# Substitutions in a minibinder against a Leptospira Mop domain-containing protein

The target was a Mop domain-containing protein from Leptospira perolatii, or possibly one domain of it: MKTIERNQFYGKVKRIQKGAVNSAISILLKGDQEIVATITNQSVINLGLKSGSDVYALIKASFALLSTDLEQSISSENRLIGKVSSISKGAVNDEIVVEVNGGNKLTSIITSEARKDLNLIVGNDVCAFFNASSVILALD

The starting design was a 68-residue minibinder: SNELPVKVEWPDGSEFDIEVERGSSLDDVEWAMLIQMYEQQPALPLRLRDVDRVAEKVYREYLAKLAQ

The two are predicted to dock like this:
């Protein structure tokens, strides 16, 4: 049985901002791209995270949203800009693969209606965005 | 309901239940596990090798329950 390739980005912890219950973890990805994960303070301890730690960021494809307006202000904490590299049409949902600036690939799953509304085709510039709370951190 | 409870056994010996939506693929089950584990077991350190291995086992248990 085949599985879809998981959105899984290797990075190094750049900064940990501790809050009362949660910490915001800034992660430096390849190509000088940066994302933020919000995890509990206990998770920071149990993962042993500190500046320079190796980490993997996991993001469910349906939590990654797309916009063709690259200049729009968006309230989400994470924005990754790239180009659509493939579109795989399904019965209800379409899989959109984005080649993110810096070399990572991100898969987004959106409805076929949403893809049509965005007029997405391969080669379009897009912004992928997702909340910091949607990022799950794992060790190798 | 449209969900089935499926047991997850983590390599450290901990056990917990997740809800799996009927019609889930292996990928859907894996993400249901990751998300619900993150919510229920935030102290558990996730390792990539354990994720893949446990997700396959959970998927097989889901399929077995679905067949009942």
């Amino acid at each position: 049985m085949k599985t879809i390739e998981r959105n899984q980005f290797y990075g190094k912890v750049k900064r940990i901002q501790k809050g009362a219950v949660n910490s915001a973890i800034s992660i430096l990805l390849k190509g000088d791209q940066e994302i933020v994960a919000t995890i509990t303070n206990q998770s920071v301890i149990n993962l042993g995270l500190k500046s320079g730690s190796d980490v993997y960021a996991l993001i469910k494809a349906s939590f990654a949203l797309l916009s063709t307006d690259l200049e729009q202000s968006i309230s989400s904490e994470n924005r990754l800009i790239g180009k659509v590299s493939s579109i795989s049409k399904g019965a209800v949902n379409d899989e959109i693969v984005v080649e993110v600036n810096g070399g990572n690939k991100l898969t987004s799953i959106i409805t076929s209606e949403a893809r049509k509304d965005l007029n997405l085709i391969v080669g379009n510039d897009v912004c992928a965005f997702f909340n910091a709370s949607s990022v799950i951190l794992a060790l190798d | 309901s449209n969900e089935l409870p499926v047991k997850v056994e983590w390599p450290d010996g901990s056990e917990f239940d997740i809800e799996v939506e009927r019609g889930s693929s292996l990928d859907d089950v894996e993400w249901a596990m990751l998300i619900q584990m993150y919510e229920q077991q935030p102290a558990l350190p996730l390792r990539l090798r354990d994720v893949d291995r446990v997700a396959e086992k959970v998927y097989r248990e889901y399929l077995a329950k679905l067949a009942q």

The site combined the target's N-terminal loop, Met1 to Arg6, with a largely hydrophobic surface around its Leu58, Phe63, Ile136 and Ala138. The binder's first helix laid Trp31, Leu34, Ile35 and Tyr38 on that surface. The following loop and the start of the second helix paired backbone to backbone with target Leu139, while binder Glu30 and Asp52 formed salt bridges with target Arg6.

All structures and outcomes here were computed predictions, not experimental results.

## Glycine in place of Ala55

With glycine in place of Ala55, predicted affinity fell far below that of the starting design, the first incumbent. Neither residue made steady contact with the target, so direct contacts did not explain the loss. Glycine's flexibility may have destabilized the binder's second helix.

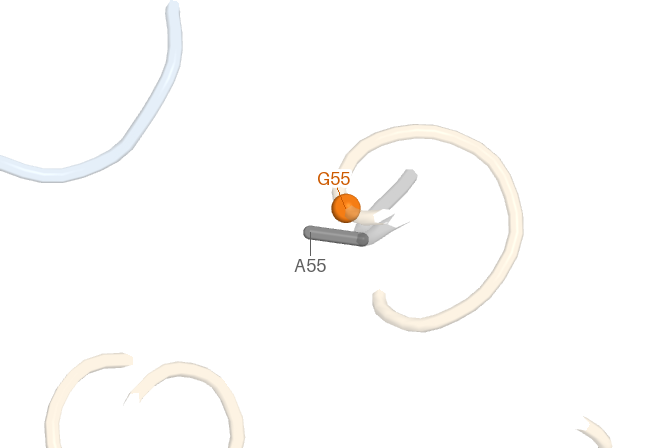
Glycine in place of Ala55, with old side chains gray, new ones orange and target residues blue, though none lay close enough to draw here. Dashes in these pictures mark polar contacts in a single prediction; some don't hold up in repeat predictions, and the text doesn't count them.

## Phenylalanine in place of Leu48

What phenylalanine in place of Leu48 did to predicted binding was weaken it. At the start of the second helix, leucine had nestled among target Gln8, Tyr56, Leu58, Ala138 and Asp140. Phenylalanine kept the backbone hydrogen bond to target Leu139 but packed only against Gln8, suggesting that a flat ring fitted this spot less well.

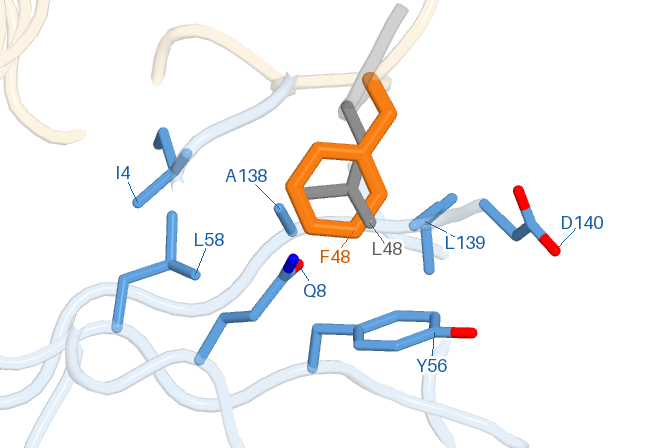
Phenylalanine in place of Leu48, among target Gln8, Tyr56, Leu58 and Leu139.

## Proline in place of Leu48

The mutant with proline in place of Leu48 was set against the incumbent, and its modelled binding was judged worse. Proline still touched target Gln8, Tyr56 and Ala138, but no longer Leu58 or Asp140. The backbone bond to target Leu139 also vanished, as one would expect of a residue with no amide hydrogen.

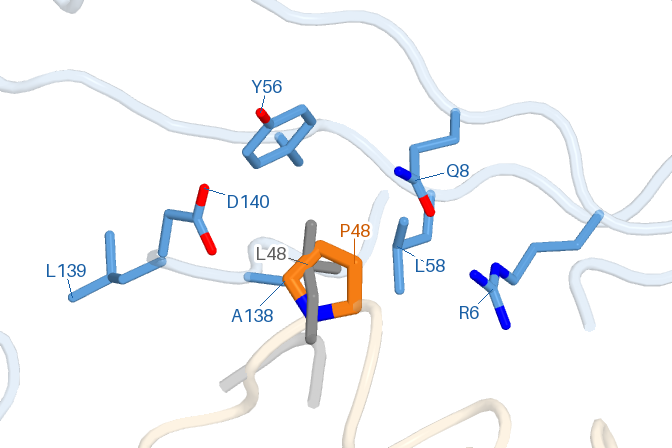
Proline in place of Leu48, beside target Gln8, Tyr56, Ala138 and Leu139.

## Tryptophan in place of Tyr59

For tryptophan in place of Tyr59, the predicted consequence was much poorer binding. Tyrosine had rested against target Met1 from the second helix, whereas tryptophan found no lasting partner. The larger ring may have been hard to accommodate, although so small a contact hardly accounted for the whole loss.

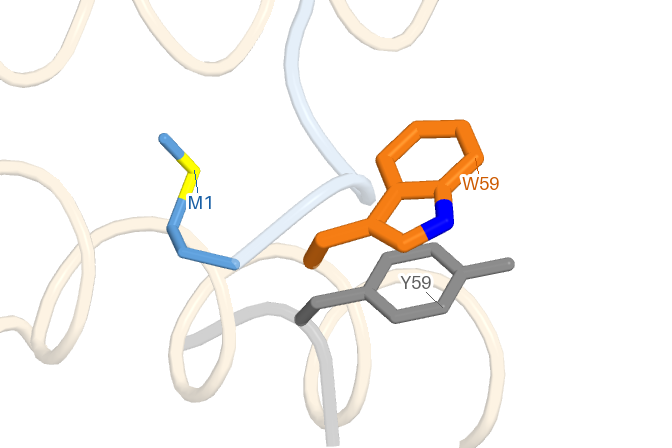
Tryptophan in place of Tyr59, near target Met1.

## Phenylalanine in place of Tyr38

With phenylalanine in place of Tyr38, the interface was predicted to be more stable. This first-helix ring stayed against target Ile39 and Ile136 and now reached Leu137, while binder Ile35 also met target Ile136. Shedding the hydroxyl probably suited these hydrophobic neighbours. The mutant became the incumbent, carrying Phe38 forward.

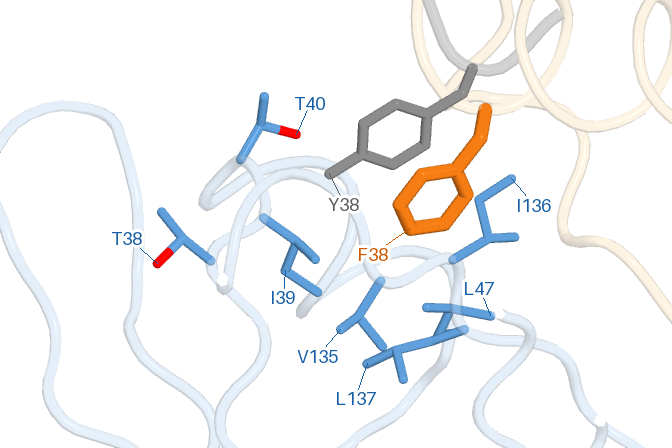
Phenylalanine in place of Tyr38, with target Ile39, Ile136 and Leu137.

## Arginine in place of Phe38, proline of Leu48, aspartate of Arg49

With arginine in place of Phe38, proline in place of Leu48 and aspartate in place of Arg49, predicted affinity went sharply down. Arg38 only grazed the target around Ile136, Pro48 lost the backbone bond to target Leu139, and Asp49 gave up a faint contact with target Asp140. A charge on the hydrophobic patch plausibly compounded the proline's cost, but the contributions were not separated.

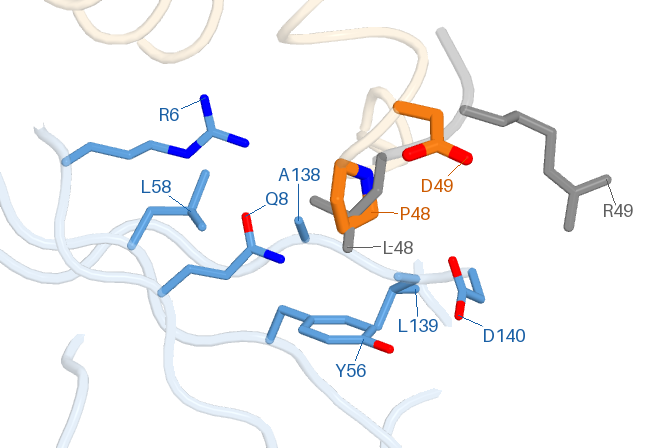
Proline in place of Leu48 and aspartate in place of Arg49, near target Tyr56, Leu139 and Asp140.

## Valine in place of Leu46, tyrosines of Leu48 and Glu56

Valine in place of Leu46, with tyrosines in place of Leu48 and Glu56, greatly weakened predicted binding. Both leucines had paired with the backbone of target Leu139, while Glu56 had merely brushed target Met1. The mutant could not be placed reliably on the target, so there were no new contacts to interpret.

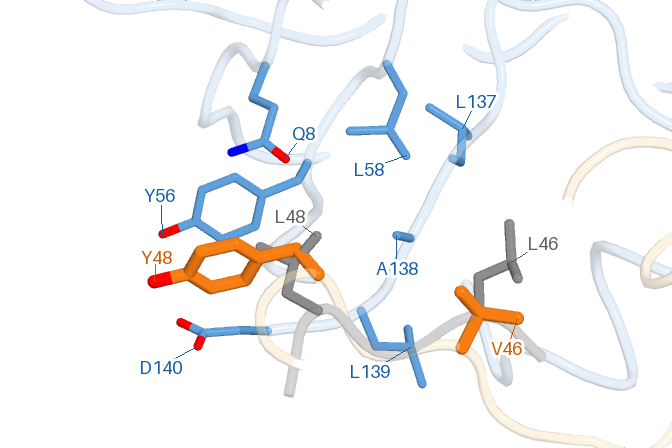
Tyrosine in place of Leu48 and valine in place of Leu46, with target Tyr56, Ala138 and Leu139.

## Glutamine in place of Asp52

Compared with the incumbent, the mutant with glutamine in place of Asp52 was predicted to bind far worse. In the incumbent, this second-helix aspartate formed salt bridges with target Lys2 and Arg6. Neutral glutamine simply leaned on Lys2, apparently too little in this background to repay the lost charge pairing.

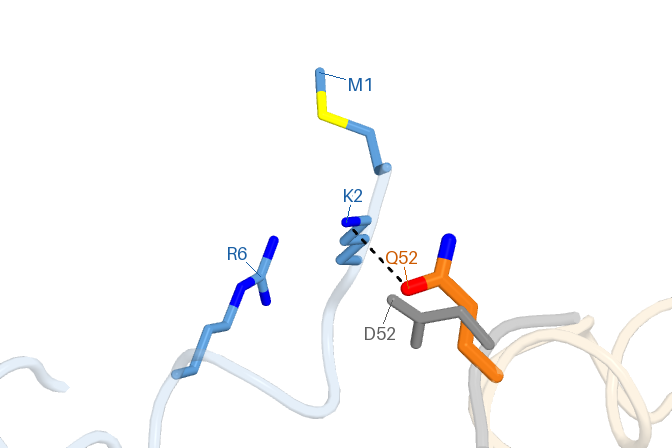
Glutamine in place of Asp52, beside target Met1, Lys2 and Arg6.

## Alanine in place of Pro45

The consequence of alanine in place of Pro45 was a large decline in computed binding. The loop proline had sat against target Asn46, while alanine only skimmed Asn46 and Leu47. Beyond its own packing, the rigid ring may have helped shape the binder's loop for backbone pairing.

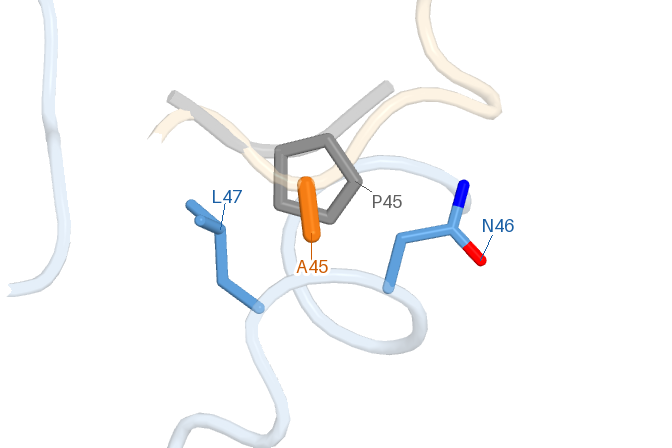
Alanine in place of Pro45, near target Asn46 and Leu47.

## Glycine in place of Ala55, alongside Phe38

With glycine in place of Ala55, now in the Phe38 background, the modelled interface was far less stable. The position again had no steady target partner, yet binder Leu34, Ile35 and Phe38 all lost some packing. An indirect effect of a loosened helix remained a reasonable guess.

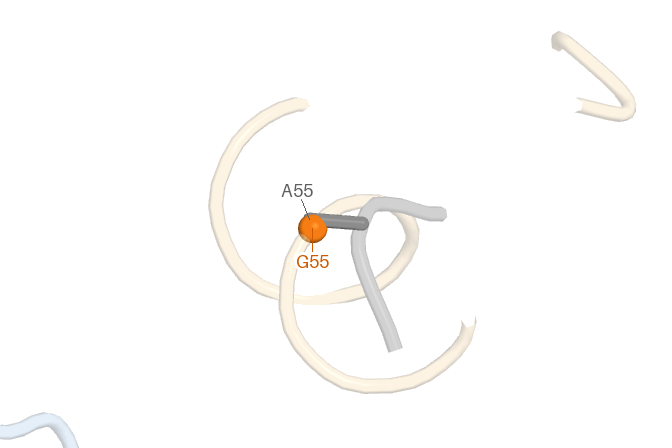
Glycine in place of Ala55, with no target residue near enough to draw.

## Glutamate in place of Asp27

With glutamate in place of Asp27, predicted affinity was about flat. The first-helix aspartate had no steady contact in this incumbent, and the longer glutamate reached target Ile4. Packing elsewhere was both gained and lost, perhaps cancelling out, and the substitution was not kept.

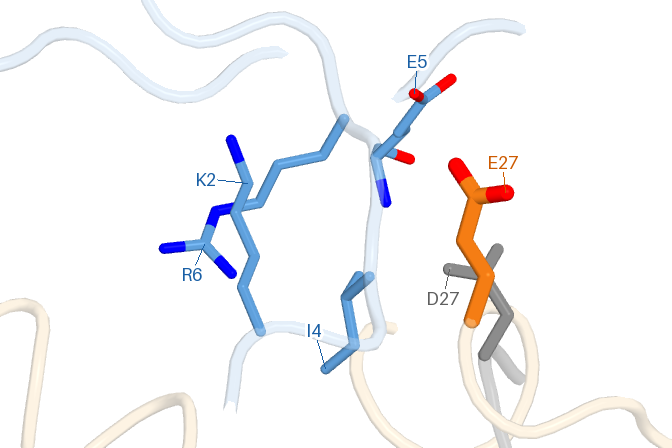
Glutamate in place of Asp27, with target Lys2, Ile4, Glu5 and Arg6.

## Tryptophan in place of Leu46

What tryptophan in place of Leu46 did to modelled binding was weaken it severely. Like leucine, it touched target Ala138 and bonded to the Leu139 backbone. However, binder Pro42 lost its hydrogen bond to target Asn46, and binder Arg47 came off target Leu139, hinting that the bulky ring disturbed the surrounding loop.

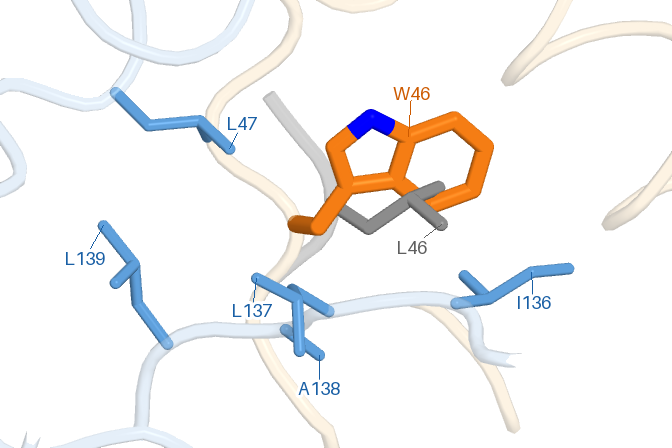
Tryptophan in place of Leu46, beside target Leu47, Ala138 and Leu139.

## Alanine in place of Glu30, leucine of Phe38, glutamine of Asp52

The mutant with alanine in place of Glu30, leucine in place of Phe38 and glutamine in place of Asp52 was predicted to bind better than the incumbent. It took over, carrying all three forward.

The salt bridges of both acids gave way to a different grip on the target's N-terminal loop. Binder Ala30 lay against target Thr3 and Ile4, and binder Gln52 hydrogen-bonded to Thr3 and to the backbone of Met1 and Thr3. Binder Asp27 now paired with target Arg6 and bonded to the Ile4 backbone, while Leu38 retained only target Ile136. Since glutamine alone had fared badly, its effect seemed to depend on context. The small alanine may have let the loop approach, but no substitution could be credited individually.

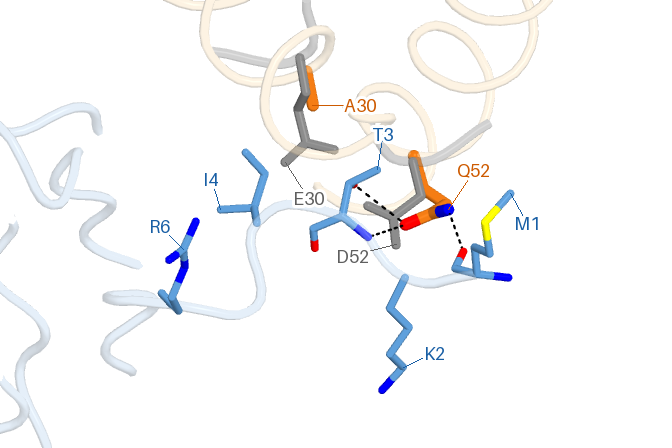
Glutamine in place of Asp52 and alanine in place of Glu30, with target Met1, Thr3, Ile4 and Arg6.

## Glutamates in place of Ala30 and Gln52, alanine of Pro45

For glutamates in place of Ala30 and Gln52, with alanine in place of Pro45, the computed result was much weaker binding. Glu30 lost alanine's packing with target Thr3 and Ile4, and Glu52 scarcely reached target Lys2, though Ala45 still met target Asn46. Glutamate cannot donate hydrogen bonds as glutamine does, which may have helped release the target's N-terminal loop.

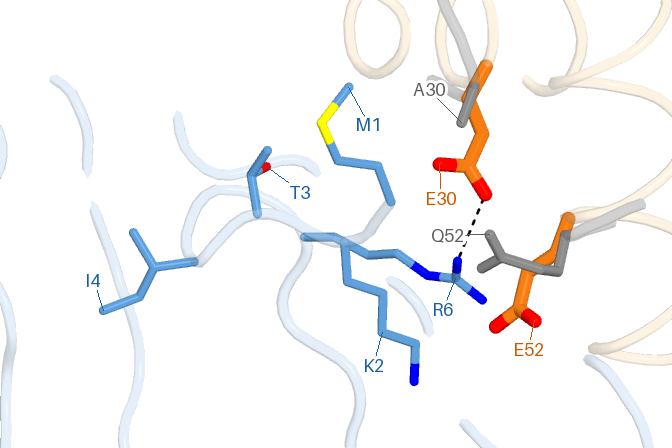
Glutamates in place of Gln52 and Ala30, near target Lys2, Thr3 and Ile4.

## Glycine in place of Ala30, leucine of Pro42, lysine of Leu46

With glycine in place of Ala30, leucine in place of Pro42 and lysine in place of Leu46, the predicted interface was much less stable. Gly30 only brushed target Thr3 and Ile4, and Leu42 lost a backbone hydrogen bond to target Ser43. Lys46 stayed paired with target Leu139 but no longer covered Ala138. Any of these losses could have contributed.

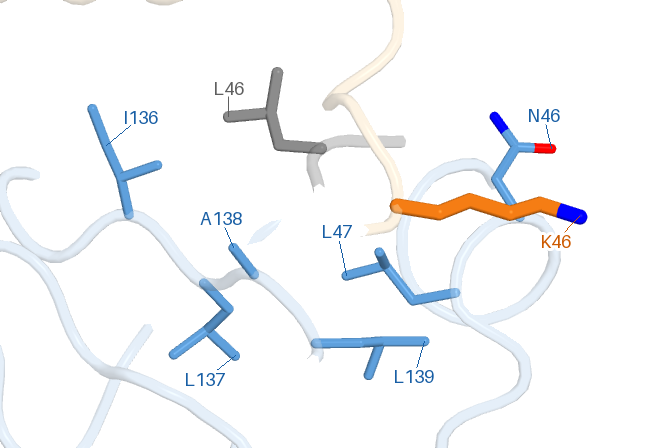
Lysine in place of Leu46, with target Asn46, Ala138 and Leu139.

## Glutamate in place of Asp27, alongside Ala30, Leu38 and Gln52

With glutamate in place of Asp27 in this background, predicted affinity stayed roughly level. Glutamate kept the salt bridge to target Arg6, lay along Thr3 to Glu5, and bonded to the backbone of Glu5 and Arg6 instead of Ile4. Repulsion from target Glu5 may have offset the added contact. The incumbent kept its aspartate.

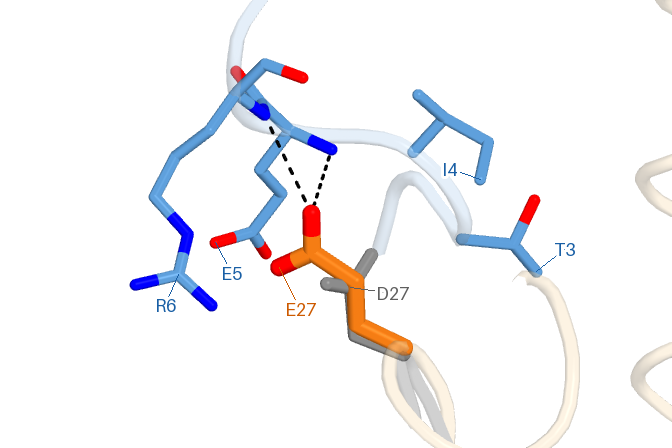
Glutamate in place of Asp27, beside target Thr3, Ile4, Glu5 and Arg6.

## Glutamates in place of Asp27 and Gln52, proline of Leu48

Glutamates in place of Asp27 and Gln52, together with proline in place of Leu48, weakened predicted binding. Glu27 held on to target Arg6, but Pro48 again lacked the bond to target Leu139. Glu52 lost glutamine's hydrogen bonds and sat near the like charge of target Glu5, making these last two substitutions the likelier causes.

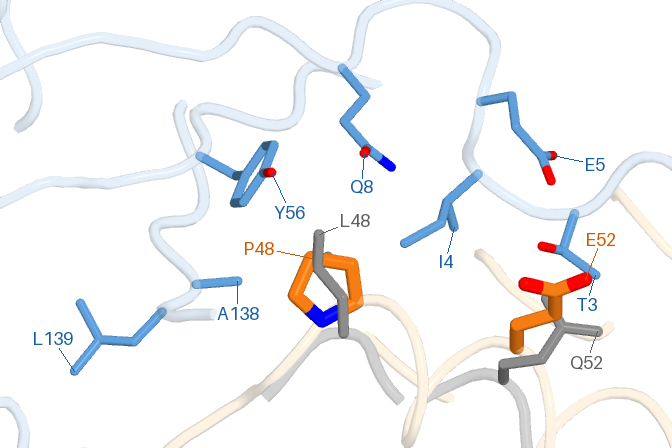
Proline in place of Leu48 and glutamate in place of Gln52, with target Glu5, Tyr56 and Leu139.

## Glutamine in place of Arg47, tryptophan of Leu48, leucine of Gln52

The mutant with glutamine in place of Arg47, tryptophan in place of Leu48 and leucine in place of Gln52 was judged far worse in modelled binding. Gln47 lost arginine's packing against target Leu139 and its bond to the Asp140 backbone. Trp48 reached target Ile4 but left Ala138 and Asp140. Leu52, with no polar side chain, hardly touched target Thr3. The damage was probably shared.

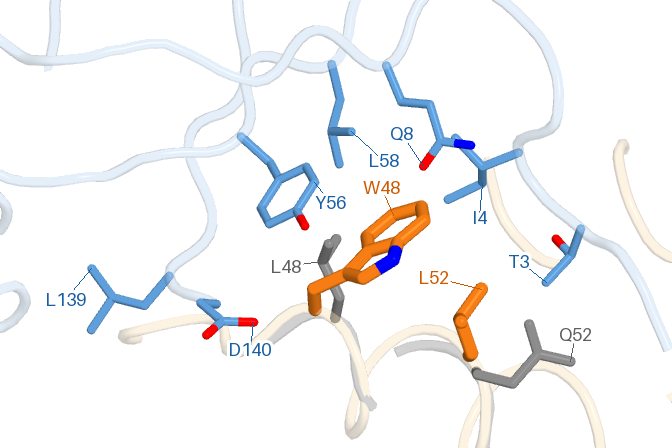
Tryptophan in place of Leu48 and leucine in place of Gln52, near target Thr3, Ile4, Tyr56 and Leu139.

## Tyrosine in place of Asp27

For tyrosine in place of Asp27, the predicted consequence was poorer binding. The ring lay against target Ile4 and Arg6 and hydrogen-bonded to the Ala61 backbone. That apparently did not make up for aspartate's salt bridge with Arg6 and its bond to the Ile4 backbone.

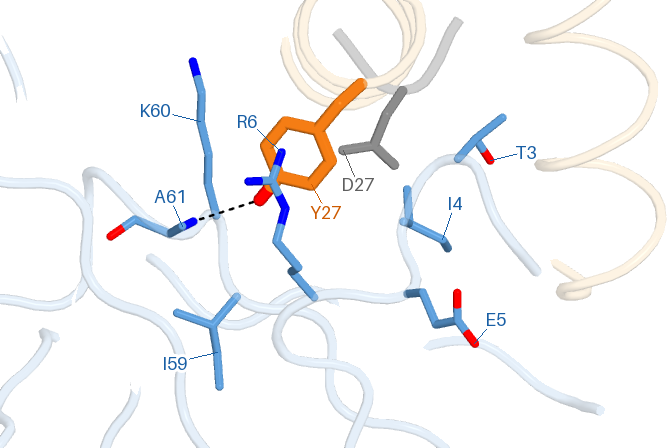
Tyrosine in place of Asp27, with target Ile4, Arg6 and Ala61.

## The final design and what the target wanted

The best design carried alanine in place of Glu30, leucine in place of Tyr38 and glutamine in place of Asp52: SNELPVKVEWPDGSEFDIEVERGSSLDDVAWAMLIQMLEQQPALPLRLRDVQRVAEKVYREYLAKLAQ

It was predicted to bind far better than the starting design, with a confidently modelled interface.

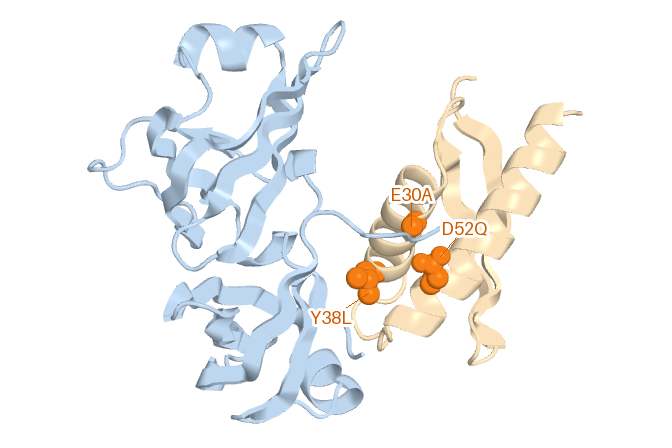
The final complex, with the target pale blue, the binder pale orange and side chains that differ from the start as orange spheres.

The predictions favored a hydrophobic face on the binder's first helix. Trp31, Leu34 and Ile35 supplied much of it, though they were never varied. Position 38, by target Ile136, did best with a nonpolar side chain, but leucine was never compared with phenylalanine in isolation.

They also favored Leu46 and Leu48 pairing with the backbone of target Leu139, supported by binder Pro45 and Arg47. Against the target's N-terminal loop, the preferred arrangement was an acid at binder position 27, a small alanine at 30 and a hydrogen-bonding glutamine at 52, the last favored only in the company of Ala30 and Leu38.

The predictions argued against proline or aromatic rings at binder position 48, tryptophan at 46 or 59, tyrosine at 27 and alanine at 45. They also disfavored glycine at 55, even though that helical position made no steady contact with the target.